# Tuning a nanobody against an Aeribacillus DnaD domain-containing protein

The target is a DnaD domain-containing protein from Aeribacillus: MLTNELNPSFYEHRNAQYFSLPLYIFNNEYKKDHHESIIEQHLHKNVKNRYFQVPEFVFKEFAKGNLSEVCVWILLTCFYLLHINKRNGFSEGEILQLVMEARKKTCSYPSLKKCFKHCVAELKRSGWIEQKNRLIFLKIF

The starting nanobody, numbered sequentially rather than by an antibody scheme: QVQLQESGGGLVQAGGSLRLSCAASGSISNANTVGWYRQAPGKQREFVAISFLGLTAYAGSVKGRFTISRDNAKNTVYLQMNSLEPEDTAVYYCNVGLKGQDYWGQGTQVTVSA

Folding the sequences together gives this model.
């Protein structure tokens, strides 16, 4: 009776579960070379213990092979920025810079800029994001 | 084609620990994701823990108590469960995303008594 669903909306908000990811994935304020005062030590500990939320369906689609690694990093960055900015809508440059910083810790890409543009187009086509006035908006959260 | 088999479930007192294992019939070293899910009676299956892209993530209800790991040489995924609570009672399923395919085990029962 039922066929395969290709619509990201099957991950609707009311049924979504969320995984927590630590903010330090994207926060460069805690560099290893930083000399610490007592106040800075408390700040660093507080930032390291802070998290942002990502809907489970991002990981589920990655497990199925429906998202490439770069597409996943773009989505993670968007959810991070949503948490930090408390509003939707992010520039491509801001997303790319954060993906580049995070990627150096996990994997390398021979041509990240080309992969980034391809992934943005794919995420738009498949309904994960939309783009208006040179800003990228999450459509699903 | 990969087959997954969970083991290590059972009955445990609240506050206790269990280690679940998930043996894969083939290599999982190139898996996009490895993870654990659980389903309690009358509830939907929910995410517990996932490993992906060199990162790990946990459901809020198990963070700090559960740890996912894997041993690629043994083709095995583990879930170390500490400080177990009666609310952790469920069938636990192993899941592996590999080469565009989504593989599931048959599940192992975990029962936590007060």
């Amino acid at each position: 009776m039922l066929t395969n669903e290709l619509n990201p909306s099957f991950y609707e908000h009311r049924n979504a579960q969320y995984f927590s990811l630590p903010l330090y994935i994207f926060n460069n304020e805690y560099k290893k070379d930083h000399h610490e005062s007592i106040i800075e030590q408390h700040l660093h500990k507080n930032v390291k213990n802070r998290y942002f939320q990502v809907p489970e369906f991002v990981f589920k689609e990655f497990a199925k092979g429906n998202l490439s690694e770069v597409c996943v990093w773009i989505l993670l960055t968007c959810f991070y920025l949503l948490h930090i900015n408390k509003r939707n809508g992010f520039s491509e440059g801001e997303i790319l810079q954060l993906v580049m910083e995070a990627r150096k810790k996990t994997c390398s890409y021979p041509s990240l800029k080309k992969c980034f543009k391809h992934c943005v187009a794919e995420l738009k086509r498949s309904g994960w994001i939309e783009q208006k006035n040179r800003l990228i908006f999450l459509k699903i959260f | 084609q990969v087959q997954l088999q969970e083991s290590g479930g059972g009955l445990v007192q609240a506050g206790g620990s269990l280690r679940l294992s998930c043996a894969a019939s083939g290599s999982i070293s190139n898996a996009n994701t490895v993870g654990w899910y659980r389903q309690a009676p009358g509830k939907q299956r929910e995410f517990v823990a996932i490993s992906f892209l060199g990162l790990t993530a946990y459901a809020g209800s198990v963070k700090g108590r559960f740890t996912i790991s894997r041993d690629n040489a043994k083709n095995t995924v583990y879930l170390q469960m500490n400080s177990l609570e009666p609310e952790d009672t469920a069938v636990y399923y192993c899941n592996v995303g590999l080469k565009g395919q989504d593989y599931w085990g048959q599940g192992t029962q975990v029962t936590v008594s007060a």

All structures and outcomes here come from computation, not from experiment.

1. Binder Tyr58 in CDR2 grazes target Phe19 and Ser20, while Gly100 in CDR3 brushes target Lys64 and Gly65. If we introduce p.Tyr58Asn and p.Gly100Pro, does binding go down? Prediction: No, it holds about steady, and the starting design remains the current lead. Asn58 forms a backbone-to-backbone hydrogen bond with target Ser20, and Pro100 grazes target Lys64. Binder Lys99 gains contact with target Gly65 while binder Lys63 loses target Tyr51, so gains and losses may cancel.

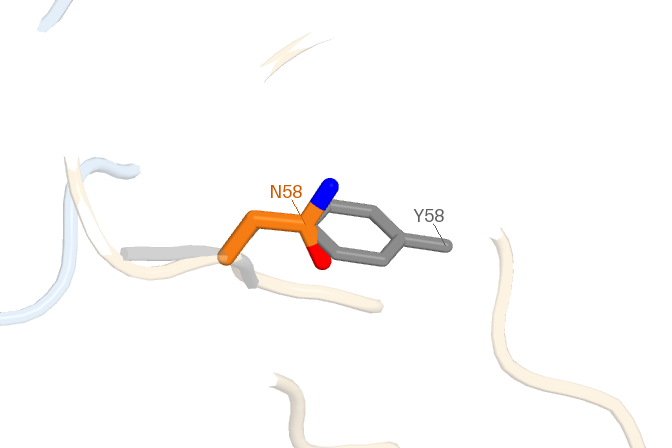
The p.Tyr58Asn site, with the old binder overlaid on the new pose, the old side chain gray and the new orange; target residues, blue in close-ups, are too distant to appear. Each close-up shows one of several predicted models, with close polar atoms joined by dashes; the discussion ignores those that don't recur across predictions.

2. Binder Thr56 in CDR2 lightly touches target Leu21, and Asn95 in CDR3 has no stable target contact. Is the variant with p.Thr56Ile and p.Asn95His worse at binding than the current lead? Prediction: Yes, worse. Ile56 skims target Ser20, Leu21 and Pro22, and His95 finds no partner. These contacts do not explain the decline.

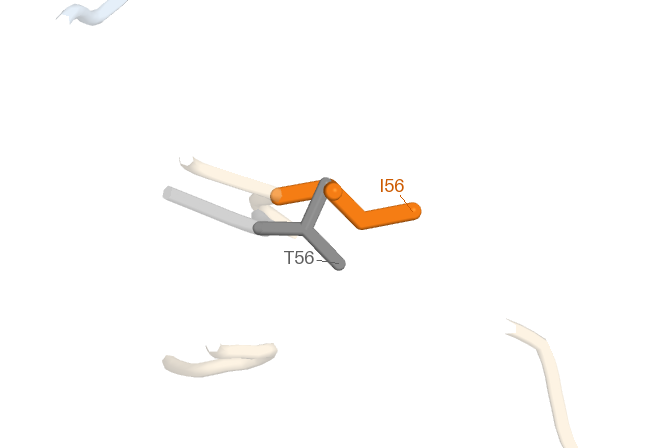
The p.Thr56Ile site, with no target residue near enough to draw.

3. In CDR2, binder Phe52 nestles against target Leu21, Phe59, Phe62 and Leu76, while Tyr58 grazes target Phe19 and Ser20. Do p.Phe52Leu and p.Tyr58Phe undermine what the current lead already does well? Prediction: Yes, they undermine it. Phe58 makes a backbone hydrogen bond with target Ser20, but Leu52 keeps only the two phenylalanines, and binder Ile50 loses target Phe59. Leucine probably covers this hydrophobic patch less fully than an aromatic ring, though neither substitution is tested alone.

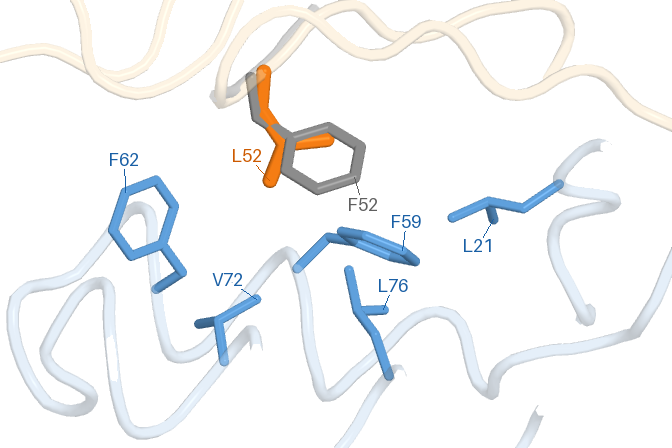
The p.Phe52Leu site with target Leu21, Phe59, Phe62, Val72 and Leu76.

4. In CDR3, binder Gly97 and Asp102 both make glancing contact with target Ala63. If p.Gly97Lys and p.Asp102Pro were made, would binding suffer? Prediction: Yes, severely. No reliable bound arrangement emerges, so new contacts cannot be assigned. The long lysine may crowd the interface, or proline may distort the loop.

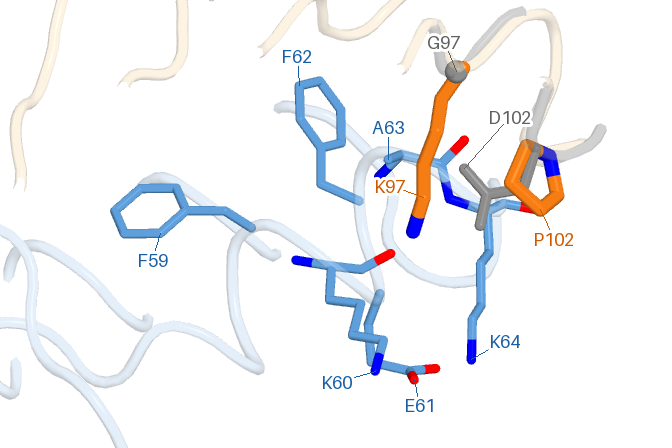
The p.Gly97Lys and p.Asp102Pro variant overlaid on the earlier pose, beside target residues Phe59 through Lys64.

5. Binder Leu53 in CDR2 rests against target Phe62, Glu69, Val72 and Trp73. If we introduce p.Leu53Val, does binding go down? Prediction: Yes, it drops. Val53 loses target Val72, although binder Phe52 picks it up and binder Lys63 gains target Ser20. Valine, shorter and branched closer to the backbone, probably fills this space less well.

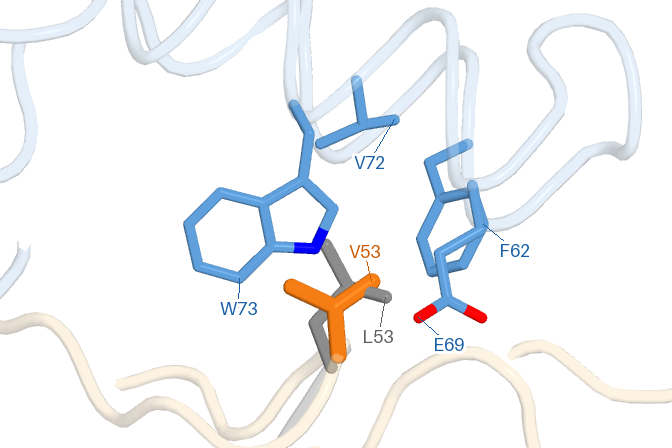
The p.Leu53Val site with target Phe62, Glu69, Val72 and Trp73.

6. Binder Leu55 in CDR2 lies against target Ile25 and Trp73. Is the p.Leu55Phe variant worse at binding than the current lead? Prediction: Yes, far worse. Phe55 touches the same two residues, so no lost partner accounts for the drop. The larger, flat ring may fit poorly where leucine's branched tip sits comfortably.

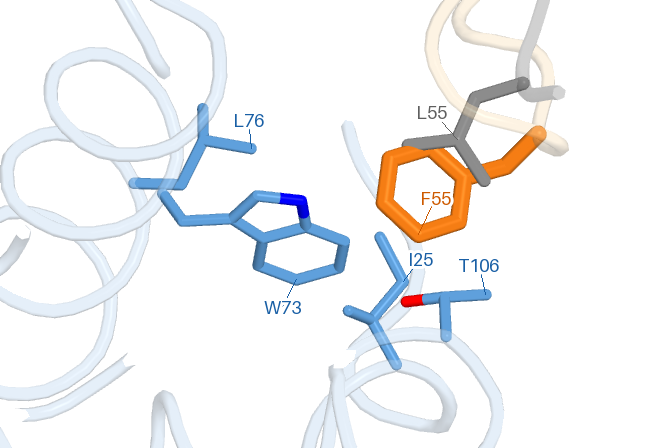
The p.Leu55Phe site with target Ile25, Trp73, Leu76 and Thr106.

7. Binder Ile50 in CDR2 contacts target Phe19 and Phe59, and Gln101 in CDR3 brushes target Ala63 and Lys64. Do p.Ile50Leu and p.Gln101Val undermine the current lead's hold on the target? Prediction: Yes, they weaken it. In this candidate Leu50 touches only target Phe59, and Val101 has no lasting contact. Either loss could matter, and the pairing leaves the cause open.

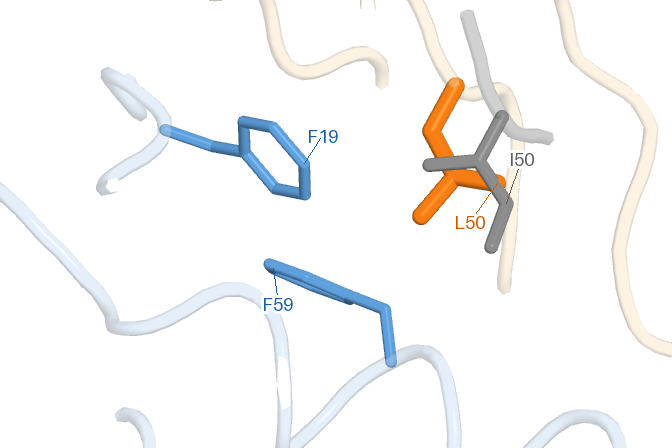
The p.Ile50Leu site with target Phe19 and Phe59.

8. Binder Ala57 in CDR2 tucks against target Phe19 and Leu21, while Leu98 in CDR3 grazes target Ala63. If p.Ala57Thr and p.Leu98Phe were made, would binding suffer? Prediction: Yes, it would. Thr57 keeps target Phe19 and trades Leu21 for a hydrogen bond to the Ser20 backbone, while Phe98 still only grazes target Ala63. Elsewhere, binder Phe47 gains packing with target Gln17 and binder Gly100 a backbone hydrogen bond with target Lys64, but binder Leu55 loses target Trp73. The additions may not repay the lost hydrophobic contacts.

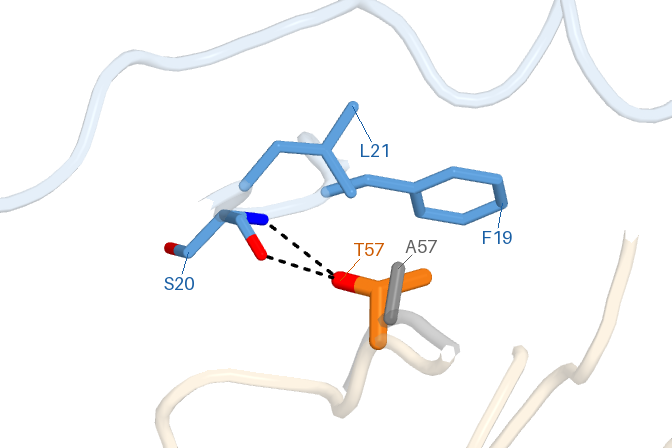
The p.Ala57Thr site with target Phe19, Ser20 and Leu21.

9. Binder Asn32 in CDR1 leans on target Phe62 and hydrogen-bonds to its backbone, while Gly97 just reaches target Ala63. If we introduce p.Asn32Arg and p.Gly97Asn, does binding go down? Prediction: No, it goes up, and this candidate becomes the current lead. Arg32 hydrogen-bonds to the backbones of target Phe62 and Leu67 and lies against Phe62 and Ala63. Asn97 also settles on target Ala63, and binder Lys63 gains target Ser20. Binder Ile50, Phe52 and Leu53 lose target Phe59, Leu21 and Trp73, respectively. Arginine's reach and multiple hydrogen-bond donors plausibly suit the carbonyls where a target helix gives way to a loop, but either substitution could supply the gain.

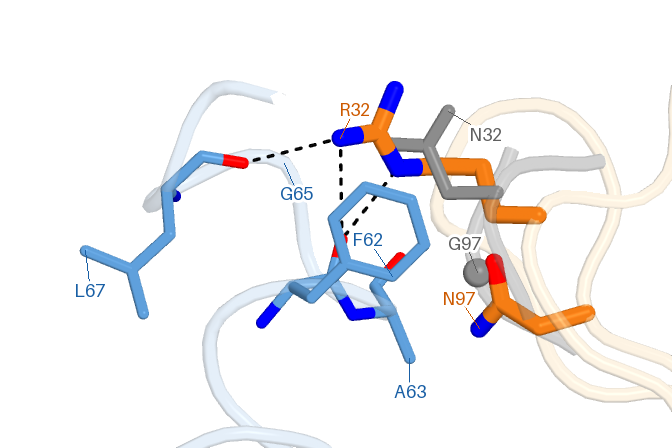
The p.Asn32Arg and p.Gly97Asn sites with target Phe62, Ala63, Gly65 and Leu67.

10. Binder Ala57 still sits against target Phe19 and Leu21. Is the p.Ala57Phe variant worse at binding than the current lead? Prediction: Yes, much worse. The nanobody can no longer be placed with confidence. A space suited to a methyl group probably cannot take a ring, however hydrophobic.

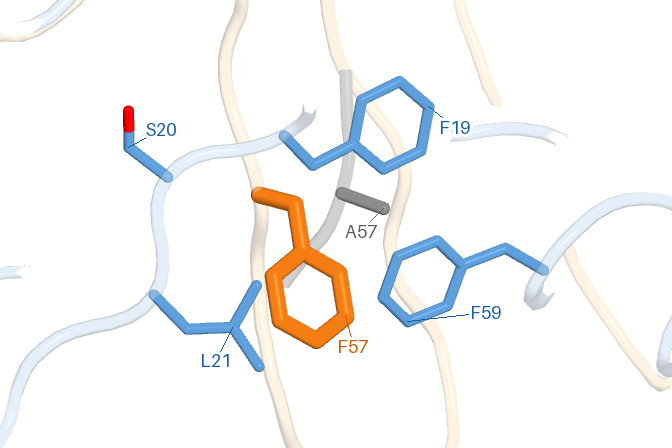
The p.Ala57Phe site with target Phe19, Ser20, Leu21 and Phe59.

11. Binder Leu55 contacts target Ile25 and Trp73, and Asn97 rests on target Ala63. Do p.Leu55Phe and p.Asn97Asp undermine what the current lead does well? Prediction: Yes, badly. No dependable complex emerges. Phe55 is already damaging alone in candidate 6 and may be enough here, leaving the effect of aspartate's negative charge unknown.

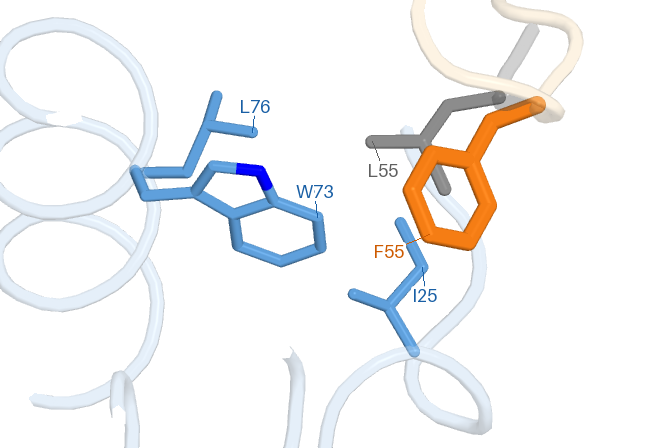
The p.Leu55Phe site with target Ile25, Trp73 and Leu76.

12. Binder Thr56 now skims target Ser20, Leu21 and Pro22. If p.Thr56Ala were made, would binding suffer? Prediction: No, it would improve, and the substitution joins the current lead. Ala56 skims the same three residues, so the contacts offer no explanation. A smaller side chain may let its neighbors settle more easily, which would also fit the decline with bulkier Ile56 in candidate 2.

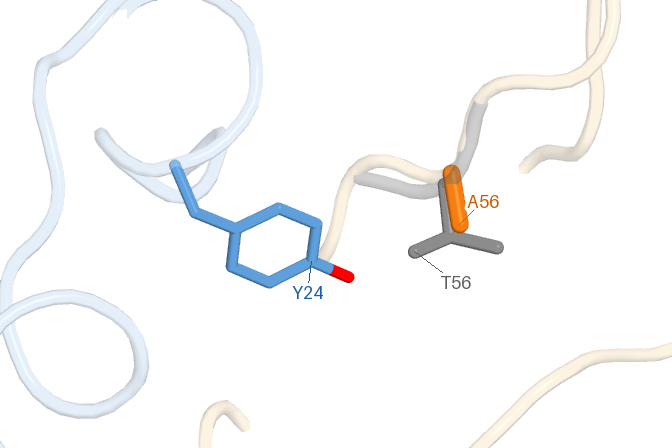
The p.Thr56Ala site with target Tyr24.

13. Binder Ile50 now presses only on target Phe19, and Leu98 has no persistent target contact. If we introduce p.Ile50Leu and p.Leu98Arg, does binding go down? Prediction: No, it goes up, and both are carried forward. Leu50 reaches target Phe19 and Phe59, while Arg98 has no stable partner. Bridging the two rings may help, though an indirect effect of Arg98 is possible. The same leucine misses Phe19 in candidate 7, so its value seems to depend on the surrounding sequence.

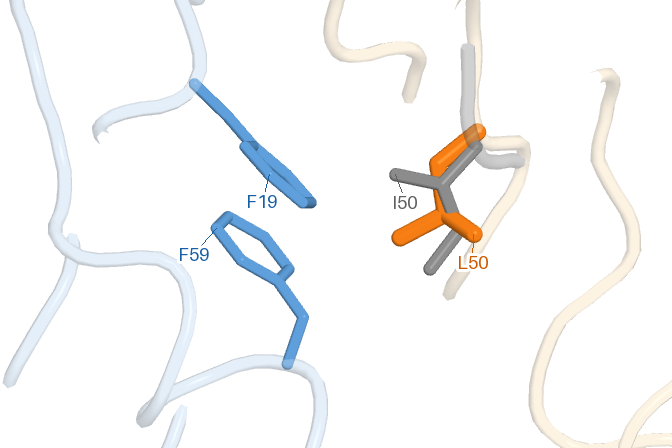
The p.Ile50Leu site beside target Phe19 and Phe59.

14. Binder Leu50 spans target Phe19 and Phe59, and Leu55 meets target Ile25 and Trp73. Is the variant with p.Leu50Phe and p.Leu55Ile worse at binding than the current lead? Prediction: Yes, worse. Both positions keep their partners, which suggests a problem of shape: extra bulk at 50, altered branching at 55, or both.

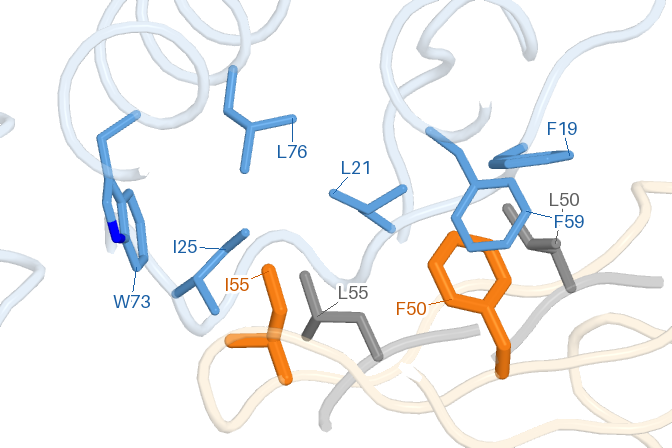
The p.Leu50Phe and p.Leu55Ile sites with target Phe19, Leu21, Ile25, Phe59, Trp73 and Leu76.

15. Binder Thr33 in CDR1 rests on target Phe62 and Ala63, and Ala57 on target Phe19 and Leu21. Do p.Thr33Ile and p.Ala57Asp undermine the current lead's binding? Prediction: Yes, greatly. The variant has no trustworthy bound position. Burying a charge against hydrophobic residues is a likely cost, although Ile33 may contribute too.

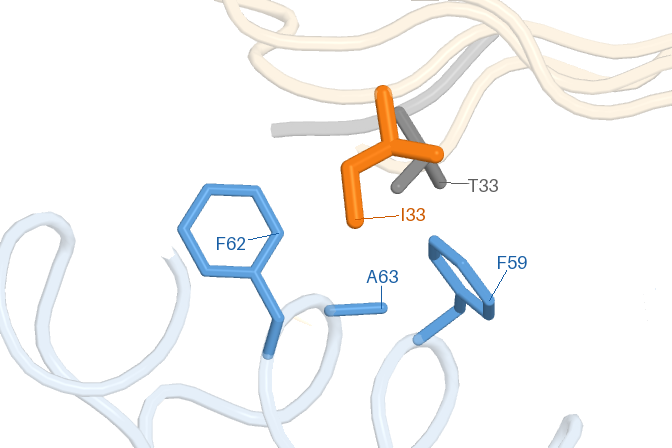
The p.Thr33Ile site, overlaid on the earlier pose, with target Phe59, Phe62 and Ala63.

The best design overall is candidate 13, which carries p.Asn32Arg, p.Ile50Leu, p.Thr56Ala, p.Gly97Asn and p.Leu98Arg and is predicted to bind far better than the start: QVQLQESGGGLVQAGGSLRLSCAASGSISNARTVGWYRQAPGKQREFVALSFLGLAAYAGSVKGRFTISRDNAKNTVYLQMNSLEPEDTAVYYCNVNRKGQDYWGQGTQVTVSA

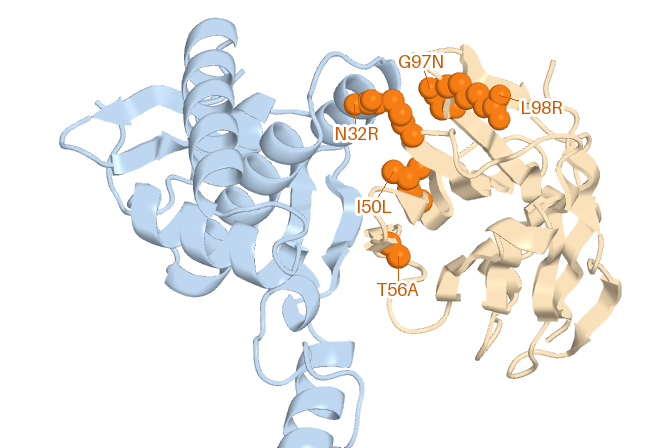
The final complex, with the target pale blue, the binder pale orange and side chains that differ from the start as orange spheres.

The predictions favor a closely fitted hydrophobic CDR2. On the binder, that means leucine at 50 across target Phe19 and Phe59, at least in the final sequence, and phenylalanine at 52 against target Phe59, Phe62 and Leu76. Leucine is preferred at 53, beside target Phe62, Glu69 and Val72, and at 55, beside target Ile25 and Trp73. Small alanines suit 56 and 57. In the framework, binder Phe47 adds contact with target Phe19, and binder Lys63 with target Ser20 and Tyr51.

Around this core, the predictions favor a long hydrogen-bond donor at binder position 32, reaching the backbones of target Phe62 and Leu67, together with Thr33 and Asn97 against target Ala63. They disfavor shortening binder residue 53 or placing a ring at 55 or 57. With less certainty, because the substitutions come in pairs, they also argue against losing the ring at 52, putting a polar or charged side chain at 57, and combining lysine at 97 with proline at 102.